# Antibody Fv design against molybdopterin converting factor subunit 1

The target is molybdopterin converting factor subunit 1 from Archaea: MRVQVKLFASYREVVGVRQLAWTLRDGETLGALVDAVVDAYPRLRGHRDTMFLAVNRAYAQPDVVLRDGDEVALLPPVSGGFE

The starting Fv, with heavy (H:) and light (L:) chains each numbered sequentially: VH: EVQLVQSGAEVKKPGASVKVSCKASGYIIALYSTYWVRQAPGQGLEWIGEIFAGVNLKNFNEKFKSRATLTVDTSTSTAYLELSSLRSEDTAVYYCARYGNDVYWGQGTLVTVSS VL: DIQMTQSPSSLSASVGDRVTITCKASQNVLRSVAWFQQKPGKAPKGLIRSASTLESGVPSRFSGSGSGTDFTLTISSLQPEDFATYYCQQQYSDEDTFGQGTKVEIK

Co-folded model of the target and the binder:
């Protein structure tokens, strides 16, 4: 299956692009995708445990099973700062 | 199940502001991206921006960035679009939408800007 | 920002026809294109996400294809309820721009 990986903020600078196409075996989880991305881009490794994860514009947990054509977003935590 | 219900039609004068509400039910509003889209009479769809409150993400069409404010009140499950410094060309139907695996749309809110 | 140009702007077709609508992006958007249907006086309805993935409940006569800059929505056998305006949207950039629309009219 093929998915799109969107990168936000500092992750774009670390990886050098804003979006990647990624190929996985059918039935792989979001957590497995994140592990694969971090293995390919080790400078993300320190951020792995604090990433916000979304699938198709919805917040998602790592155990979500991905499907062909899914959009996966990796977002750094941001302080809400302004109220 | 999933529903987005928008506030009623508005008539405004040039220079005023409008605040359109979008009440979500059947899901947790902060866990999804909410889009705002408008459509002027006889025209196509125009993307205004998005808010994904649970991850502190807002994005705007540059055309609206200085005049548009997007907020979510999680306690009332309601998203808001506020558009300031209204002009006659802001006359349109304004839609909210919840994106995800499937997209759900509000019914639209007609905003008329006239002297 | 990324411009999305649809072709044609309008077309006339008969029930049962195969209809093809194209959308061209001003730069590479990978597969990050969605398609929407809108009938007069109604909110838009999602059809396709990620170039080719049908939303739930969308009839199988609708299909999407493409990657990079060239995308296609196909209706294999047009039905009376398919006379509507169709929009593509790129979701690659931070500004998720729509195409100008394609009106499908009864011949």
């Amino acid at each position: 299956m093929r998915v799109q990986v969107k990168l936000f903020a500092s992750y774009r600078e670390v990886v050098g692009v804003r979006q990647l196409a990624w190929t996985l075996r059918d039935g792989e989880t979001l957590g497995a995708l994140v592990d694969a991305v971090v293995d390919a881009y080790p400078r993300l490794r320190g951020h792995r445990d604090t990433m916000f994860l979304a699938v198709n514009r919805a917040y998602a947990q790592p155990d979500v099973v991905l499907r062909d054509g899914d959009e996966v977003a990796l977002l750094p935590p941001v302080s809400g700062g302004f109220e | 199940e999933v529903q987005l219900v928008q506030s009623g039609a508005e008539v405004k004068k040039p220079g005023a502001s409008v605040k359109v509400s979008c009440k979500a039910s059947g899901y947790i509003i902060a866990l999804y991206s909410t889009y705002w889209v408008r459509q002027a009479p006889g025209q196509g769809l125009e993307w205004i921006g998005e808010i994904f409150a649970g991850v502190n993400l807002k994005n705007f069409n540059e055309k609206f960035k200085s005049r548009a404010t997007l907020t979510v009140d999680t306690s009332t499950s309601t998203a808001y679009l506020e558009l300031s410094s209204l002009r006659s060309e802001d006359t349109a139907v304004y839609y909210c939408a919840r994106y995800g695996n499937d997209v759900y749309w509000g019914q639209g809110t007609l905003v008329t800007v006239s002297s | 920002d990324i411009q999305m140009t649809q072709s044609p702007s309008s077309l006339s077709a008969s029930v049962g026809d195969r209809v093809t609508i194209t959308c061209k992006a001003s730069q590479n958007v990978l597969r990050s294109v969605a398609w929407f249907q809108q009938k007069p006086g109604k909110a838009p309805k999602g059809l396709i996400r990620s170039a080719s993935t049908l939303e739930s409940g969308v009839p199988s006569r609708f299909s999407g294809s493409g990657s990079g800059t060239d995308f296609t929505l196909t209706i294999s056998s047009l039905q009376p309820e398919d006379f509507a305006t169709y929009y593509c949207q790129q979701q690659y950039s931070d500004e998720d721009t729509f195409g100008q629309g394609t009106k499908v009219e009864i011949k």

Every structure and binding outcome here comes from computation, and none has been measured.

Mutant 1. The H:Y32→F variant looks like a better binder than the starting design in the predictions, and becomes the current lead. This CDR-H1 ring rests against A58 of the target (target residues carry no prefix) both before and after the substitution. The hydroxyl has no hydrogen bond to the target to lose, and a purely nonpolar ring may better suit the alanine methyl group.

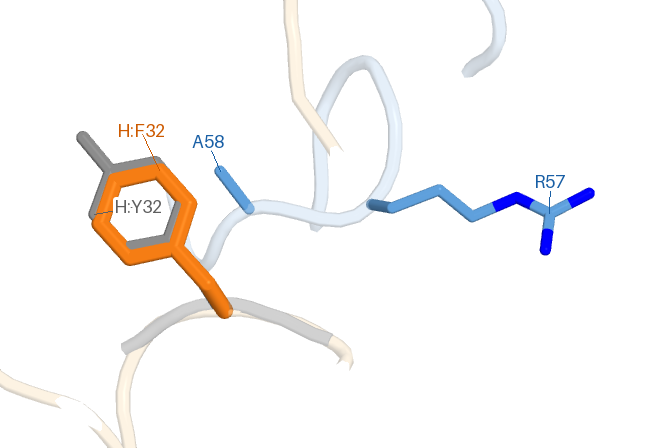
H:Y32→F beside target R57 and A58, with the old side chain in gray, the new one in orange and target residues in blue. In every panel, a dashed line is a polar contact in that particular model; the description keeps to bonds found in a majority of the models.

Mutant 2. With H:L31→Q, the current lead is expected to remain the better binder. Like leucine, glutamine at this CDR-H1 position makes a backbone hydrogen bond with Y59 and lies against that residue. The contacts do not explain the decline, though the polar amide may be a poorer neighbor for the ring.

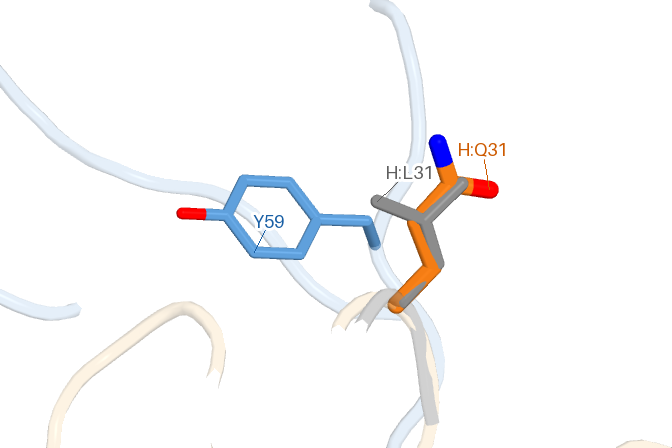
H:L31→Q beside target Y59.

Mutant 3. If H:F52→I + H:L57→F + L:L30→I is tested, it should come out far behind the current lead. No reliable bound structure emerges. In the lead, H:F52 of CDR-H2 nestles among A54, R57, A58 and Y59, H:L57 meets F8, and L:L30 of CDR-L1 meets Q4 and Q19. Losing the broad aromatic contact is a plausible cause, but the substitutions cannot be separated.

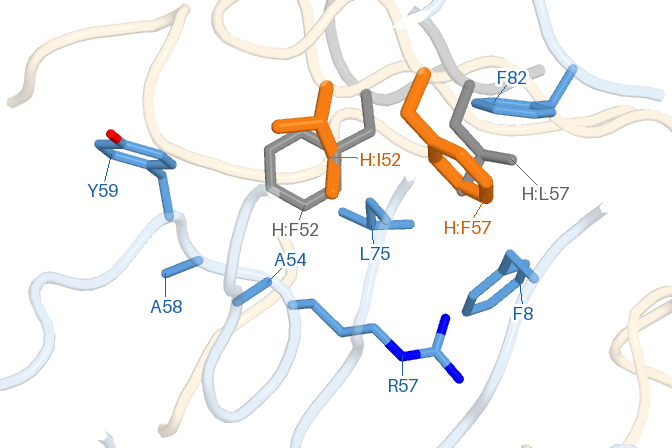
H:L57→F and H:F52→I with target F8, A54, R57, A58 and Y59.

Mutant 4. L:L30→I + L:T53→I is predicted to give a worse binder than the current lead. Leucine at L:30 lies across the strand residues Q4 and Q19, whereas isoleucine, which branches closer to the backbone, only grazes Q4. L:53 in CDR-L2 stays peripheral, brushing D68 but no longer G69, and H:F52 trades Y59 for target F52. The thinner contact at L:30 may contribute to the loss.

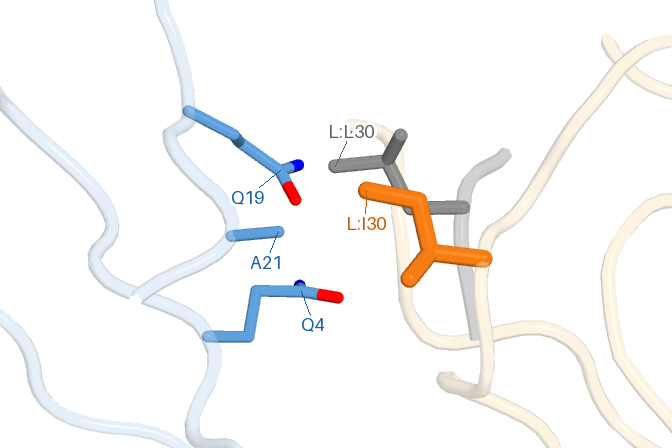
L:L30→I with target Q4, Q19 and A21.

Mutant 5. In the H:G54→A + H:V55→A + L:D96→E variant, modelled binding is far stronger than in the current lead, which it replaces. In CDR-H2, the new methyl at H:54 turns a glancing contact with target F52 into real packing, while the smaller H:55 keeps F52 and gives up L75. H:F52 also shifts from Y59 to target F52. In CDR-L3, glutamate preserves the salt bridge from L:96 to R57. Adjacent alanines may fit the target's ring more closely, though the longer acid could share the credit.

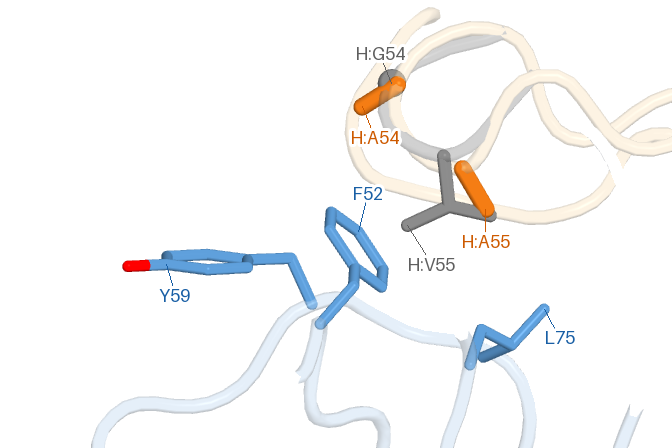
H:V55→A and H:G54→A with target F52, Y59 and L75.

Mutant 6. The L:R49→Q variant looks like a worse binder than the current lead when modelled. This framework arginine hydrogen-bonds to N56 and the G69 backbone and forms a salt bridge with D70. Glutamine holds no lasting contact with the target, presumably because it lacks both the reach and the positive charge these loops call for.

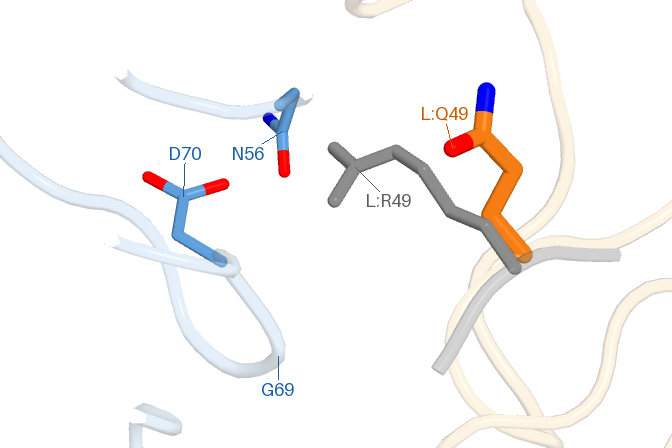
L:R49→Q with target N56, G69 and D70.

Mutant 7. With H:E50→R + H:N56→K, the current lead is predicted to keep its advantage. The first substitution replaces a CDR-H2 salt bridge to R57 with a positive charge close to that same arginine. The lysine merely skims V78, S79 and G81, where asparagine skimmed V78. H:S33 gains contacts with R57 and H:K58 reaches F82, but repulsion at R57 probably outweighs these additions.

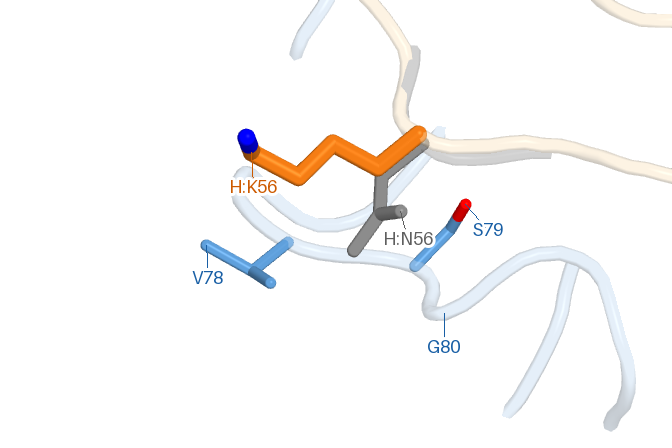
H:N56→K with target V78, S79 and G80.

Mutant 8. H:N56→L + L:Q91→D is expected to fall behind the current lead. Leucine settles against V78, and the CDR-L3 aspartate swaps a backbone hydrogen bond to R57 for a salt bridge. However, the new acid also lies near E71, and although L:91 keeps its backbone bond to K6, neighboring L:Y92 loses its own. R57 already has acidic partners, so another may bring too little to offset these costs.

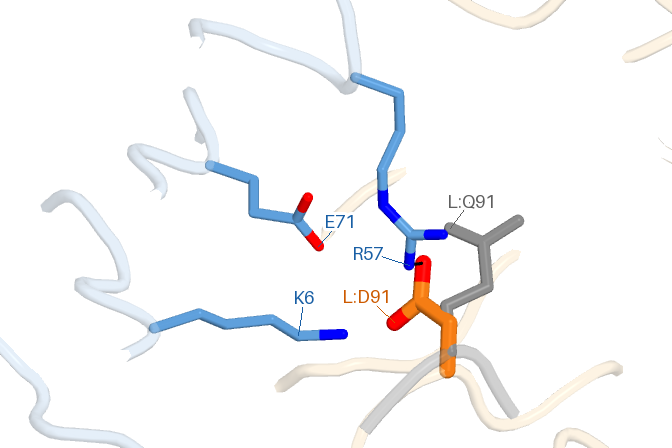
L:Q91→D with target K6, R57 and E71.

Mutant 9. For H:A55→I + H:Y99→N + L:D94→H, the prediction is a far worse binder than the current lead. Isoleucine extends from target F52 to L75 and V78, and asparagine in CDR-H3 still lies against R57. Histidine, however, loses the salt bridges from CDR-L3 to helix residue R12 and loop residue R18. The H:Y35 hydrogen bond to R57 and the H:L57 contact with F8 also disappear, despite small gains at L:R49 and L:T53. The missing acid is a likely contributor among several.

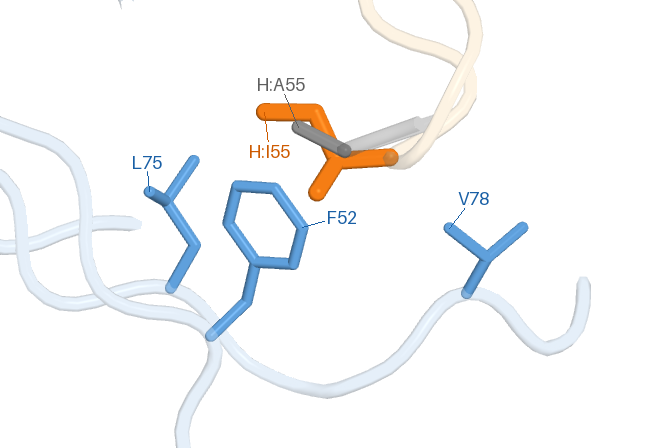
H:A55→I with target F52, L75 and V78.

Mutant 10. In the H:A55→M + L:D94→E variant, computed binding is weaker than in the current lead. Glutamate retains the salt bridges to R12 and R18. Methionine spreads over target F52, L53, A54, Y59 and L75, and L:R49 packs against N56, but H:A54 comes away from target F52. Bulk at H:55 may disturb the close fit of the loop, which would agree with mutants 5 and 9, although this position never changes alone.

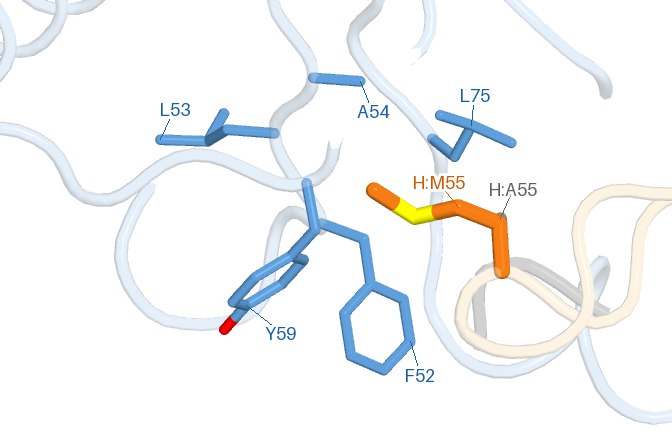
H:A55→M with target F52, L53, A54, Y59 and L75.

Mutant 11. The H:G100→I + L:L30→M variant is predicted to bind far worse than the current lead. Its placement on the target is too uncertain for contacts to be read. In the lead, H:G100 of CDR-H3 makes a backbone-to-backbone hydrogen bond with N56, an approach that a branched side chain could obstruct. The methionine, replacing the leucine over Q4 and Q19, may also play a part.

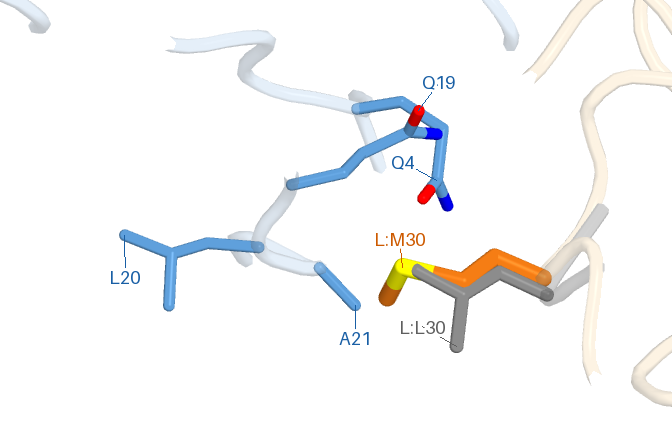
L:L30→M laid onto the earlier design's pose, with target Q4, Q19, L20 and A21.

Mutant 12. With H:S33→V + L:T53→V, the current lead is predicted to be outperformed, and this mutant takes over. Valine at H:33 in CDR-H1 keeps the backbone hydrogen bond with R57 and adds packing against it, plausibly because an arginine's carbon chain welcomes a nonpolar neighbor. H:A53 also picks up F82. L:53 still only brushes D68 and G69, making H:33 the likelier, though unproven, source of the gain.

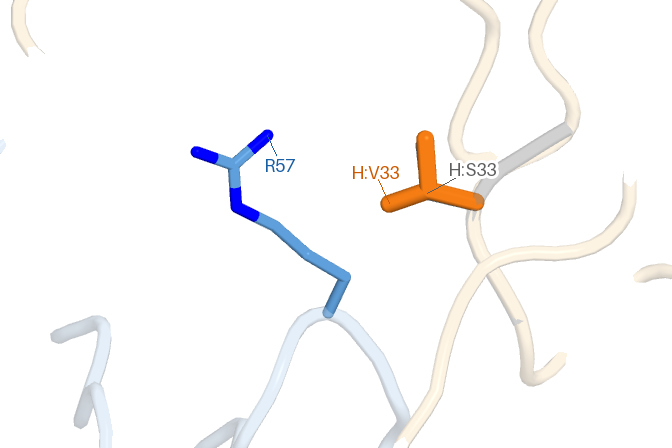
H:S33→V beside target R57.

Mutant 13. If H:G100→D is tested, it should come out behind the current lead. The backbone hydrogen bond with N56 gives way to a faint contact, and H:A53 loses F82. Together with mutant 11, this single substitution suggests that CDR-H3 needs glycine's small size or backbone freedom to approach N56.

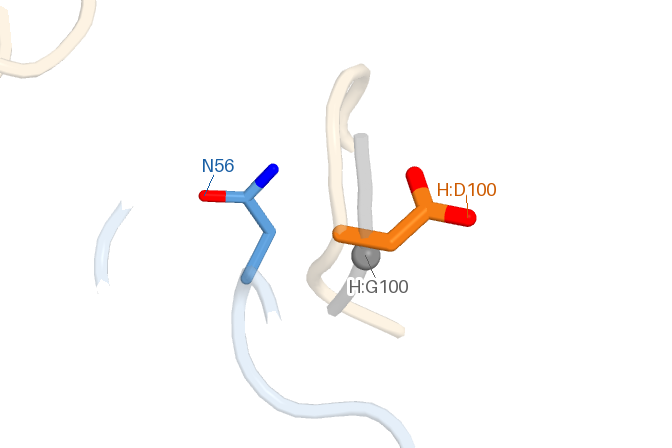
H:G100→D beside target N56.

Mutant 14. H:V33→I + H:N56→G + H:Y99→A is predicted to be a roughly neutral change, so the current lead stays. Isoleucine reproduces valine's contacts with R57, alanine at H:99 still touches R57, and H:56 remains marginal, grazing V78 instead of F82. The hydrogen bonds to R57 from H:Y35 and the L:Q91 backbone are lost, as is the H:A53 contact with F82. Either these matter little here or the substitutions offset one another.

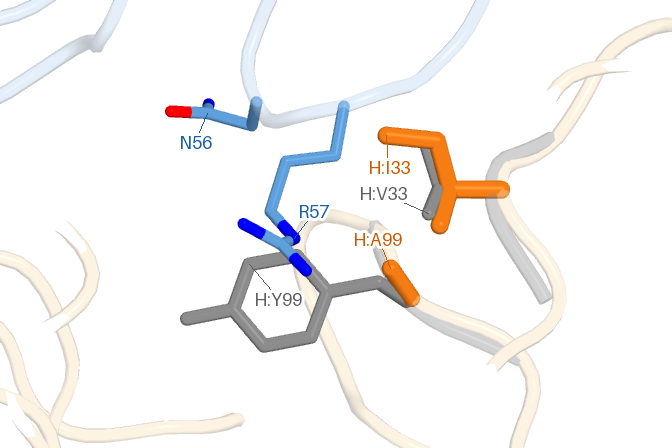
H:V33→I and H:Y99→A with target N56 and R57.

Mutant 15. In the H:Y99→E + L:R31→F variant, modelled binding is about as strong as in the current lead, which is retained. Glutamate adds a salt bridge to R57. Phenylalanine in CDR-L1 removes a positive charge near R2 and lies along strand residues R2, V3 and Q4, while L:S32 gains a hydrogen bond to Q4. These apparent gains may be cancelled as H:Y35 loses its bond to R57 and H:A53 leaves F82.

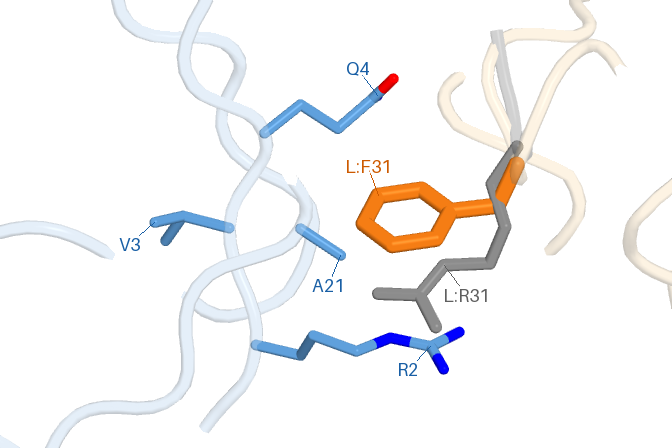
L:R31→F with target R2, V3, Q4 and A21.

Mutant 16. The H:L31→S + H:F32→L variant looks like a worse binder than the current lead in the predictions. Serine keeps the backbone hydrogen bond with Y59 but no longer packs against it, and leucine still meets A58. L:L30 gains Q4 while H:A53 loses F82. A polar group at H:31, as in mutant 2, or the missing ring at H:32 could be responsible.

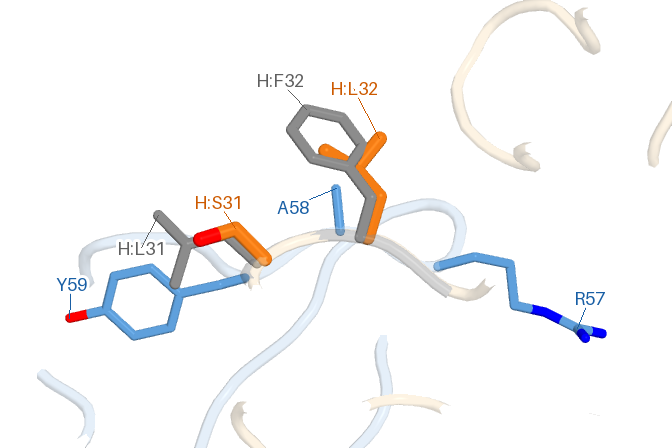
H:L31→S and H:F32→L with target R57, A58 and Y59.

Mutant 17. With L:R49→S + L:S50→P, the current lead is expected to remain the stronger binder. Serine at L:49 keeps none of arginine's bonds to N56, G69 and D70. Proline in CDR-L2, which cannot donate a hydrogen bond, loses the link to G69 and leans on N56 instead. L:L30 again gains Q4 and H:A53 loses F82. As in mutant 6, dismantling this polar network is the probable cost.

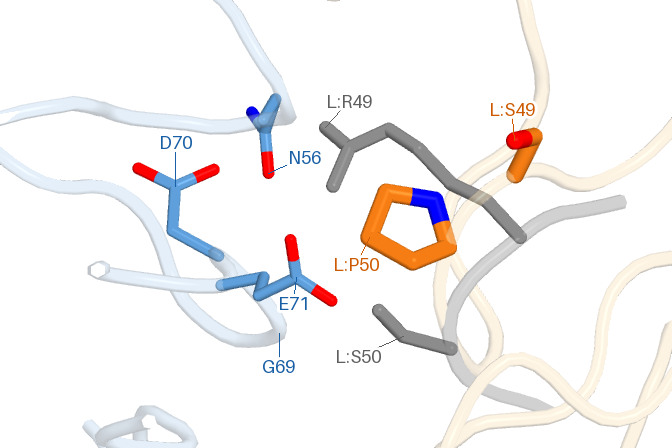
L:R49→S and L:S50→P with target N56, G69, D70 and E71.

Mutant 18. H:L31→G is expected to come out about level with the current lead, which stays in place. Glycine keeps the backbone hydrogen bond with Y59 and gives up the packing, while H:F52 regains Y59 and L:L30 reaches L20. The leucine side chain therefore seems dispensable. The declines with glutamine and serine may reflect added polarity or, for serine, the accompanying substitution.

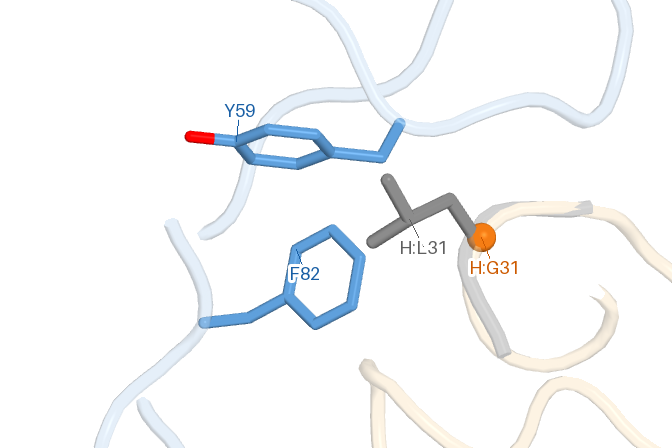
H:L31→G with target Y59 and F82.

The best design overall is mutant 12, which carries H:Y32→F + H:S33→V + H:G54→A + H:V55→A + L:T53→V + L:D96→E. It has a confidently modelled interface and is predicted to bind far better than the starting Fv.

Its sequence is: VH: EVQLVQSGAEVKKPGASVKVSCKASGYIIALFVTYWVRQAPGQGLEWIGEIFAAANLKNFNEKFKSRATLTVDTSTSTAYLELSSLRSEDTAVYYCARYGNDVYWGQGTLVTVSS VL: DIQMTQSPSSLSASVGDRVTITCKASQNVLRSVAWFQQKPGKAPKGLIRSASVLESGVPSRFSGSGSGTDFTLTISSLQPEDFATYYCQQQYSDEETFGQGTKVEIK

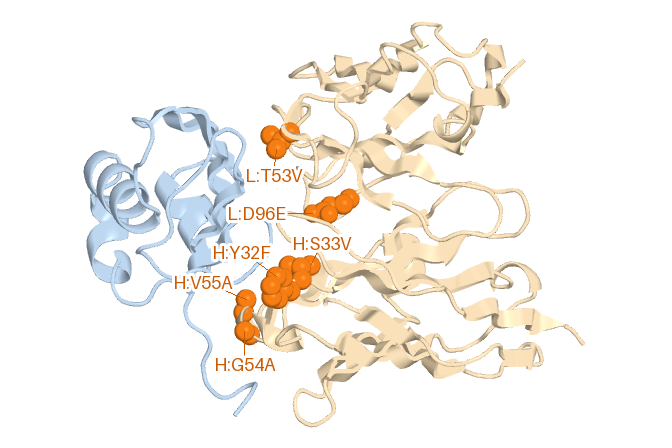
The whole final complex, with the target in pale blue, the binder in pale orange and side chains that differ from the start as orange spheres.

The predictions favor a binder built around the target's N56–Y59 loop. R57 is best served by acids at H:50 and L:96 and a branched nonpolar residue at H:33, while H:99 appears more tolerant. Backbone hydrogen bonds from H:31, H:33 and H:100 hold the loop, with glycine preferred at H:100 and leucine or glycine acceptable at H:31. Phenylalanine is favored at H:32 against A58. Target F52 appears to suit small alanines at H:54 and H:55, beside the ring of H:F52.

On the light chain, the predictions favor arginine at L:49 for N56, G69 and D70, and are consistent with keeping an acid at L:94 for R12 and R18 and leucine at L:30 against Q19. They argue against a positive charge at H:50, an acid at L:91 near E71, polar side chains at H:31 and bulk at H:55 or H:100, though most of these were tried only in combination. Extra contacts do not reliably improve predicted binding on this target, particularly when they come at the expense of existing ones.